Nanobody designs against a Uma2 family endonuclease

Target, a Uma2 family endonuclease from Chryseolinea soli (possibly a single domain of it): MLLPDLMVIAKANRTIIKEDAIHGRPDMIIEIFSPRESFHEARKRVLYQRFQIPEYHMVSPKTKETVSFILKDGKYTMSAYAHGKLHSAFLGNHTFEF

Starting nanobody (VHH, 116 residues): EVQLVESGGGQVETGGSLRLSCQASGSISSIILMAWFRQRPGKEREFVATIWIMSGSATYGSSVKGRFTISRDNAKSTVYLQMNSLKPEDTAVYYCYAFLVTGESWGQGTQVTVSS

Backbone model:
Amino acid sequence: MLLPDLMVIAKANRTIIKEDAIHGRPDMIIEIFSPRESFHEARKRVLYQRFQIPEYHMVSPKTKETVSFILKDGKYTMSAYAHGKLHSAFLGNHTFEF
Amino acid sequence: EVQLVESGGGQVETGGSLRLSCQASGSISSIILMAWFRQRPGKEREFVATIWIMSGSATYGSSVKGRFTISRDNAKSTVYLQMNSLKPEDTAVYYCYAFLVTGESWGQGTQVTVSS
Repeated sequence: MLLPDLMVIAKANRTIIKEDAIHGRPDMIIEIFSPRESFHEARKRVLYQRFQIPEYHMVSPKTKETVSFILKDGKYTMSAYAHGKLHSAFLGNHTFEF
Repeated sequence: EVQLVESGGGQVETGGSLRLSCQASGSISSIILMAWFRQRPGKEREFVATIWIMSGSATYGSSVKGRFTISRDNAKSTVYLQMNSLKPEDTAVYYCYAFLVTGESWGQGTQVTVSS
């Protein structure tokens, strides 16, 4: 079982947050990407797509590369590729800089 | 779908150099990054180097940093691994890998043998 580095859950979806675990799917996942684990990241993306997580971001802190995926017809498509920025439709189409 | 074809493997003496090539074909616009992994005899596959295709940013495994250089030629859809100061412990099958928008692709591997 793979655990995401960061989950974001909308207030309207907060009922999936239980005392013992998250019982359901989060609205967004952010993964810290490690190049040495690039094929593990491919596996995580397959799982997140299978679970239909609406928004998924890979962030490489060392190079500041960010790759973002959104679901379209049940499949991930790349919604953004950026340097030092993360764009989130779920978070109000805001672009975070870092 | 992306197909990867490695070339440039072979036998070389300790201290020598080799240059591996990996040419991608098919849906190449879907490639986000490419990498080299290797499998030494009796060991699990291990990370060697990556390069982000759009930026050219590269990252290396600690055992090869300073000796190996990954580079790209986007016009030829090709990634290279320049291997200098080769050691017997660099003997392995080297695999090209592509991380795609949807999925991944692996090459068949190319043997590198470093003799003492």

The site on the target combined a helix running through Ser38, Phe39, Glu41, Ala42 and Arg45, strands bearing Phe33, Met58, Glu65, Val67, Phe69, Met78 and Tyr81, and loop residues including Pro35, Arg36 and Thr63. In the starting design, the nanobody's CDR3 lay mainly along the helix, CDR1 met the strands, and CDR2 reached both strands and loops. Framework residues added contacts with the target's Pro35, Arg36 and Phe39.

All structures and changes in binding described here came from computer predictions of the interface, and none was measured. Residues are numbered sequentially along each chain, without an antibody numbering scheme. Each edit was made in the nanobody, on the running best, which at first was the starting design.

Design 1. T102N was predicted to bind about as well as the starting design. The binder's Thr102, in CDR3, only grazed the target's Arg45 and Tyr76. Asparagine came within reach of Gln49 and Lys75 as well, but these contacts were just as faint. Exchanging one small polar side chain for another at the rim of the interface apparently mattered little, and the edit was not kept.

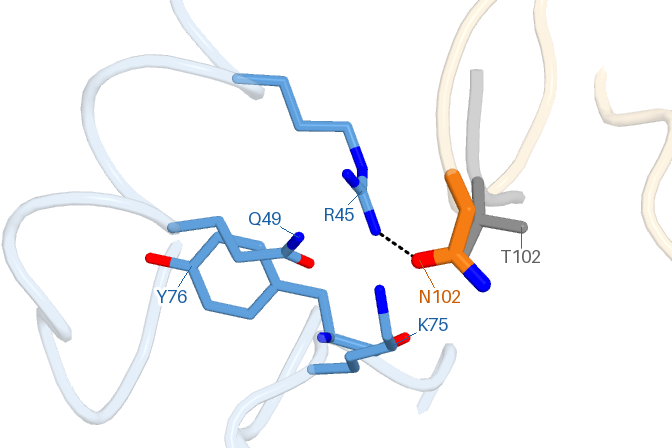
T102N beside the target's Arg45, Gln49, Lys75 and Tyr76, with the old side chain in gray, the new one in orange and target residues in blue. In every panel, a dashed line is a polar contact in that particular model; only those that persist from model to model count as bonds in the text.

Design 2. S57R was predicted to bind better and became the running best. In CDR2, the binder's Ser57 had touched only the target's Thr63. Arginine kept that contact, formed a salt bridge with Glu65, and both lay against His83 and hydrogen-bonded to it. The gain probably came from a side chain long enough to reach these strand residues, with a positive tip that complemented the glutamate.

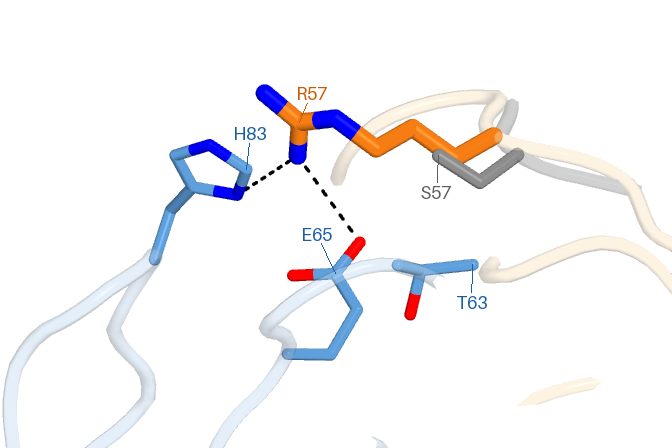
S57R with the target's Thr63, Glu65 and His83.

Design 3. M54R left predicted binding essentially unchanged. The binder's Met54, also in CDR2, rested against the target's Tyr81, and arginine did the same without finding a polar partner. Both side chains are long and flexible and can lie along an aromatic ring, which may be why they were interchangeable. Methionine stayed.

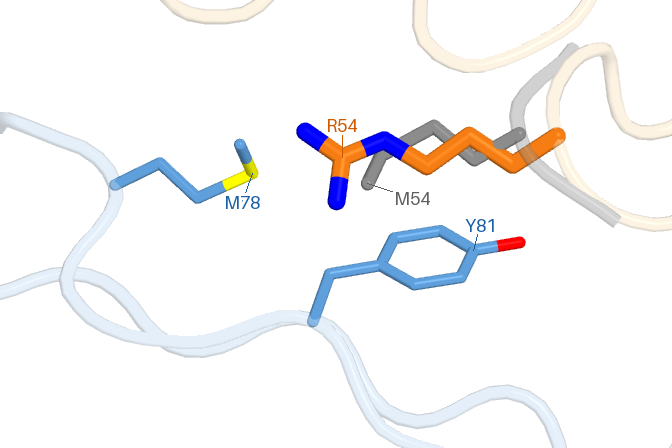
M54R with the target's Met78 and Tyr81.

Design 4. M54V was predicted to bind much like the running best. Valine is shorter than methionine and branched, yet it still met the target's Tyr81. With methionine, arginine and valine performing alike, binder position 54 seemed to need little more than some nonpolar surface for the ring. The edit was set aside.

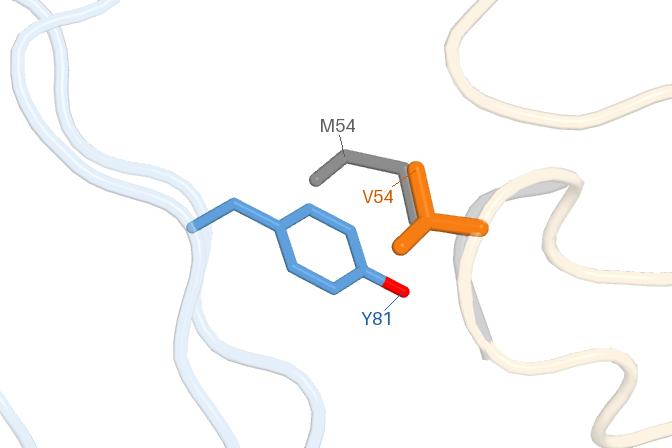
M54V with the target's Tyr81.

Design 5. V101W was predicted to bind worse. In the running best, the binder's Val101 in CDR3 touched the target's Phe69 and made a backbone hydrogen bond to Arg45. Tryptophan preserved both and added contact with Met78, so the contacts alone did not explain the decline. Its large, rigid ring may have been awkward to accommodate there. Valine was retained.

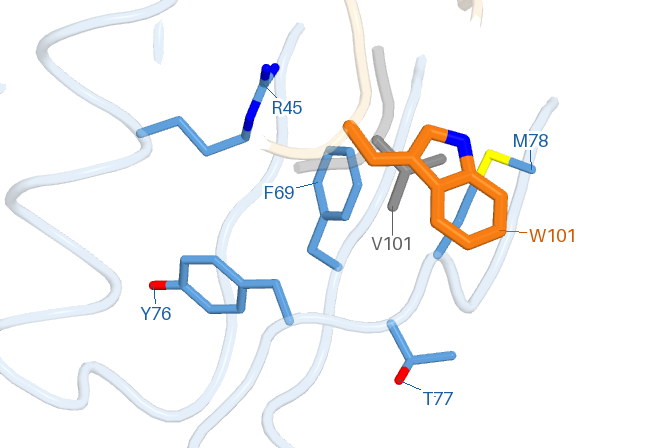
V101W with the target's Arg45, Phe69, Tyr76, Thr77 and Met78.

Design 6. L100I made no appreciable difference to predicted binding. The binder's Leu100, in CDR3, engaged the target through a backbone hydrogen bond to Arg45, and isoleucine kept it. Neither side chain had a contact of its own with the target, so swapping these isomers presumably left the interface as it was. The running best did not change.

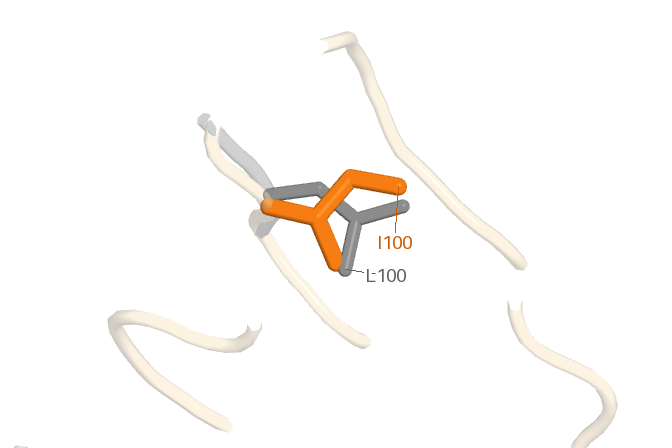
L100I, with no target residue near enough to be drawn.

Design 7. With G103L, the nanobody was predicted to bind about the same. The backbone hydrogen bond from the binder's Gly103 in CDR3 to the target's Arg45 survived the addition of a side chain. Next door, the binder's Glu104 gained a salt bridge with the target's Arg43, but this brought no net benefit. Leucine seemed to be tolerated without contributing contacts itself, and it was not carried forward.

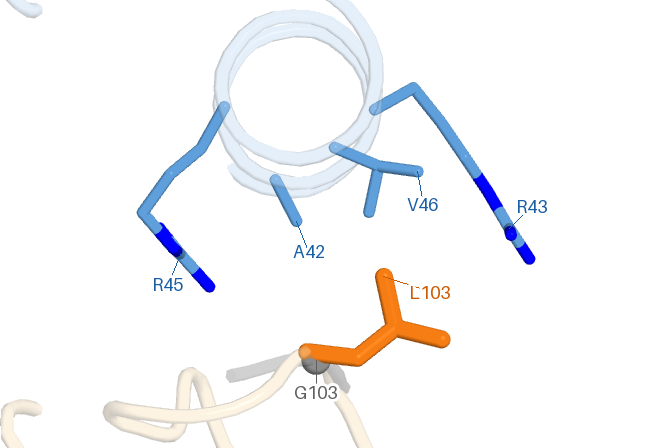
G103L with the target's Ala42, Arg43, Arg45 and Val46.

Design 8. V101R was predicted to bind better, and it joined S57R in the running best. The backbone hydrogen bond to the target's Arg45 remained, while the side chain's contact moved from Phe69 to Met78. The binder's Ile32 in CDR1 also came to rest on Met78. Tryptophan had reached that methionine too and fared worse, so touching it was not enough. Arginine's slender, flexible chain may have fitted where the rigid ring could not, letting CDR1 settle alongside. It formed no salt bridge, so there was no clear case for crediting its charge.

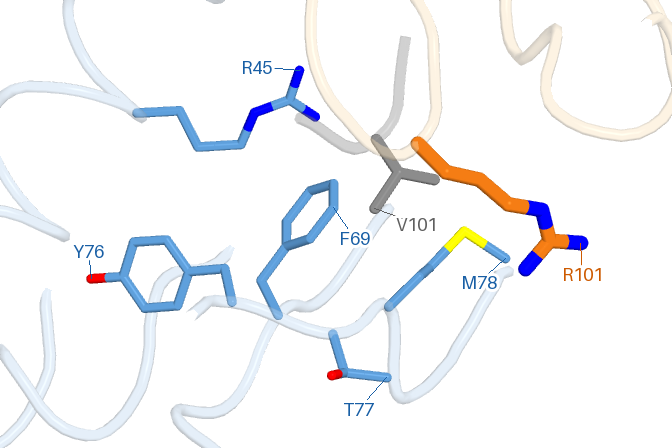
V101R with the target's Arg45, Phe69, Tyr76, Thr77 and Met78.

Design 9. R57Q was predicted to bind worse than the running best. Glutamine at this CDR2 position still touched the target's Thr63, but the salt bridge to Glu65 was gone, as were the hydrogen bond and close contact with His83. That left only the contact serine had made. A neutral polar side chain seemed unable to replace arginine's combination of reach and charge, and the binder kept Arg57.

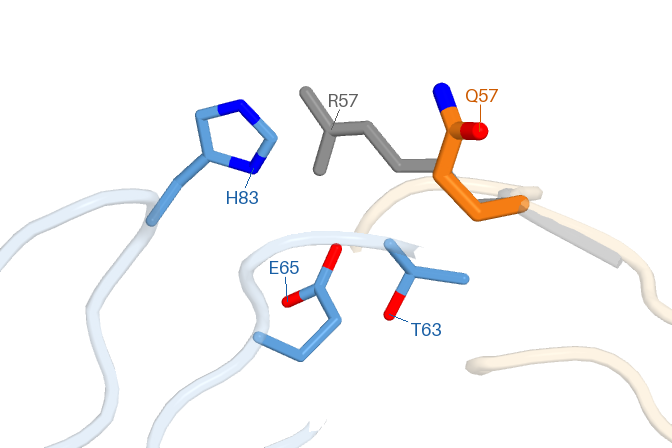
R57Q with the target's Thr63, Glu65 and His83.

Design 10. L33F was predicted to bind far better and became the new running best. The binder's Leu33, in CDR1, had lain against the target's Phe33, which happens to share its number. The new phenylalanine kept that partner and extended to Ser38 on the target's helix. Its broad, flat ring probably filled the space between strand and helix more fully and paired well with the target's aromatic ring. The binder's Trp52 lost a contact with the target's Met58, but any cost was evidently outweighed.

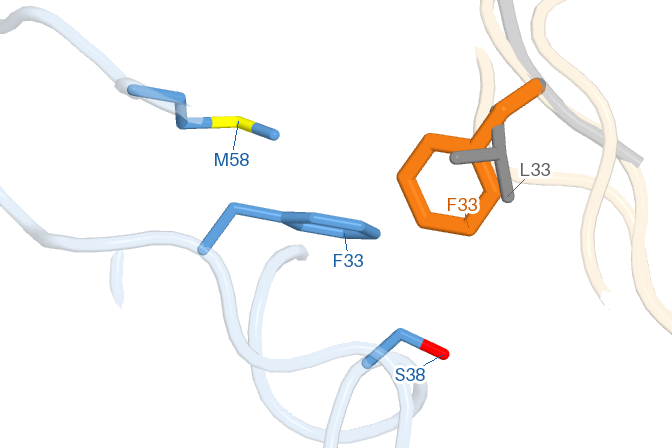
L33F with the target's Phe33, Ser38 and Met58.

Design 11. W52Q was predicted to bind far worse. The binder's Trp52, in CDR2, had spread across the target's Phe33, Thr63, Glu65 and Val67 and hydrogen-bonded to Thr63. With glutamine there, the nanobody could not be placed reliably on the target, so no new contacts could be described. Glutamine can donate a hydrogen bond but lacks the indole's wide nonpolar face, which suggested that this face anchored the complex. Tryptophan stayed.

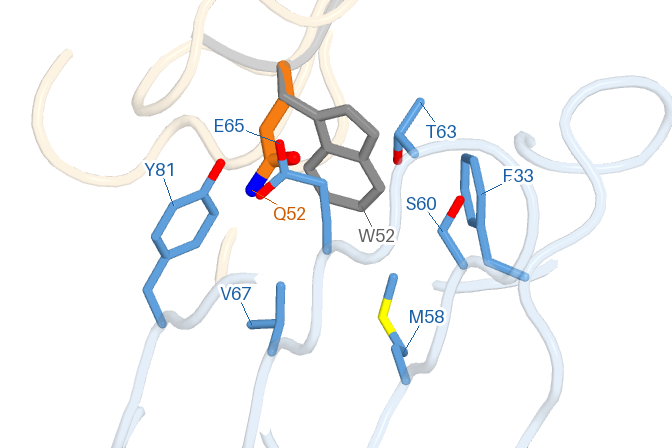
W52Q, with the variant laid onto the earlier design's pose, beside the target's Phe33, Met58, Ser60, Thr63, Glu65, Val67 and Tyr81.

Design 12. G103D was predicted to bind neither better nor worse. Like glycine and leucine at this CDR3 position, aspartate kept the backbone hydrogen bond to the target's Arg45. Although an acidic group near an arginine might look promising, no salt bridge formed. The interaction again appeared to belong to the main chain, and the binder kept Gly103.

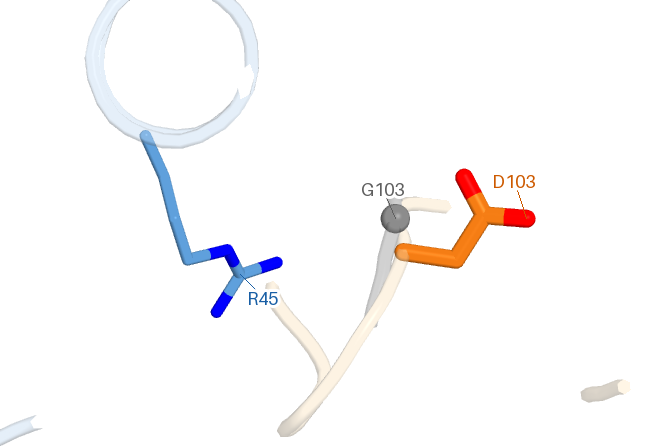
G103D with the target's Arg45.

Design 13. For F99I, the prediction was worse binding. The binder's Phe99, in CDR3, had touched Glu41, Ala42 and Arg45 on the target's helix and Met58 on a strand. Isoleucine held on to Ala42 and met the target's Phe33 and Ser38, but lost Glu41, Arg45 and Met58. Elsewhere, the binder's Trp52 gained contact with the target's Ser60, and its Tyr97 with Ser38, without making up the deficit. The shorter, branched side chain probably could not span helix and strand as the ring had. The edit was dropped.

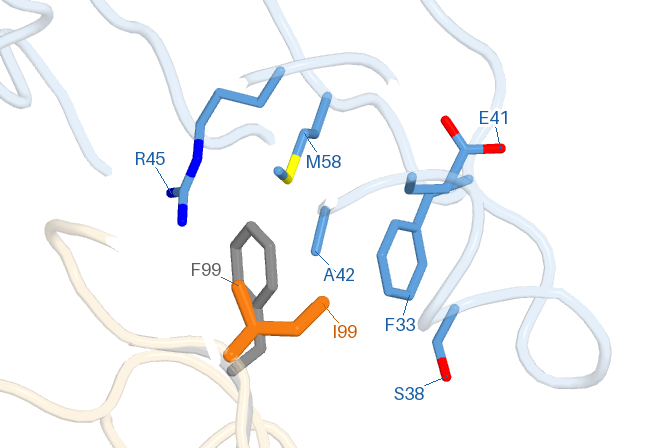
F99I with the target's Phe33, Ser38, Glu41, Ala42, Arg45 and Met58.

Design 14. F33M was predicted to bind worse. Methionine in CDR1 still met the target's Phe33 but no longer reached Ser38, repeating the pattern seen with leucine. Since both nonaromatic side chains fell short of phenylalanine, hydrophobicity alone seemed insufficient, and the shape of the ring was the likelier advantage. The binder retained its phenylalanine.

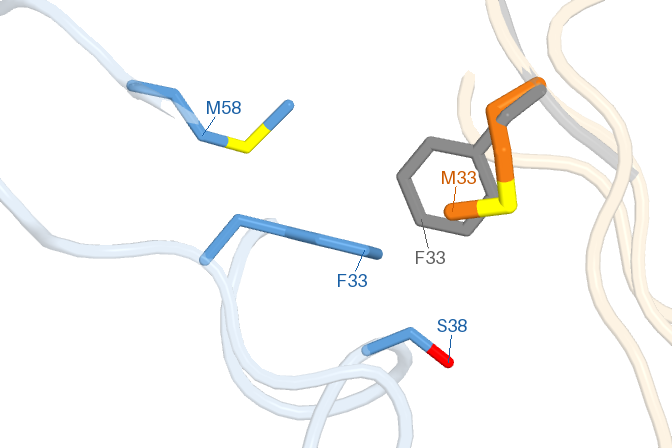
F33M with the target's Phe33, Ser38 and Met58.

Design 15. S55G was predicted to bind on a par with the running best. The binder's Ser55, in CDR2, had hydrogen-bonded to the target's Glu65, whereas glycine made a backbone hydrogen bond to Tyr81. The binder's Arg57 lay more closely against Glu65 and gave up its hydrogen bond to His83. These exchanges may have roughly cancelled, and neither lost bond appeared indispensable. Serine was left in place.

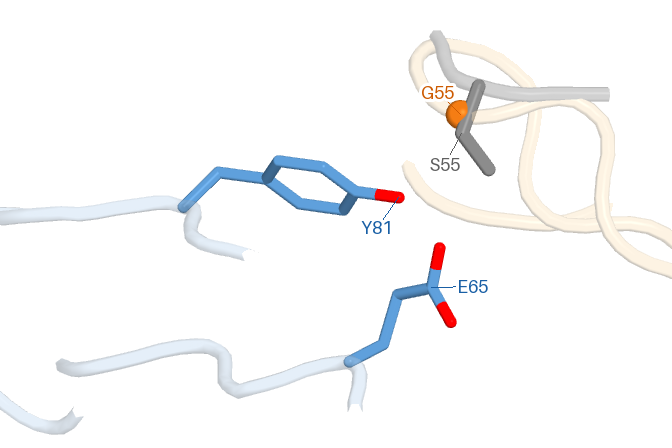
S55G with the target's Glu65 and Tyr81.

Design 16. G103V was predicted to bind far worse and was not kept. The backbone hydrogen bond to the target's Arg45 persisted, and the binder's Thr102 even gained one to the same residue, so the contacts did not account for the loss. Size alone was an unlikely cause, because the larger leucine had been tolerated. Unlike leucine and aspartate, valine branches at the carbon next to the backbone, which may have strained the conformation of CDR3.

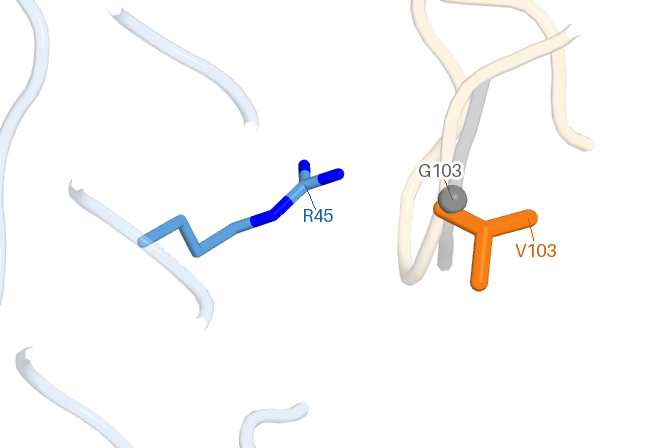
G103V with the target's Arg45.

The best design overall was design 10, carrying L33F+S57R+V101R. It was predicted to bind far better than the starting nanobody, and its interface was modelled with confidence.

Final sequence: EVQLVESGGGQVETGGSLRLSCQASGSISSIIFMAWFRQRPGKEREFVATIWIMSGRATYGSSVKGRFTISRDNAKSTVYLQMNSLKPEDTAVYYCYAFLRTGESWGQGTQVTVSS

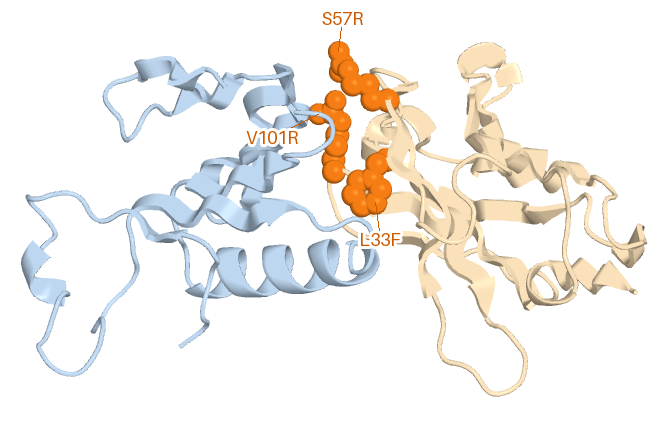
The final complex, with the target in pale blue, the binder in pale orange and the side chains that differ from the start as orange spheres.

Taken together, the predictions favored aromatic side chains at the core of this interface. These were the binder's Trp52 across the target's Phe33, Thr63, Glu65 and Val67, a phenylalanine at binder position 33 against the target's Phe33 and Ser38, and the binder's Phe99 between the helix and Met58. Around that core, they favored a long, positive side chain at binder position 57 to pair with the target's Glu65, and a flexible arginine at 101 beside Met78. CDR3 also held the target's Arg45 through backbone hydrogen bonds. The binder's Phe37, Tyr97 and Trp106 gathered around the target's Phe39, and its Phe47, Thr50 and Thr59 around Pro35, though none of these was varied.

Binder positions 54, 55, 100 and 102 accepted the substitutions tried without a predicted gain, and 103 accepted leucine or aspartate. The predictions argued against giving up the aromatic rings at 33, 52 or 99, trading Arg57 for neutral glutamine, and placing tryptophan at 101 or valine at 103, even where an edit added contacts.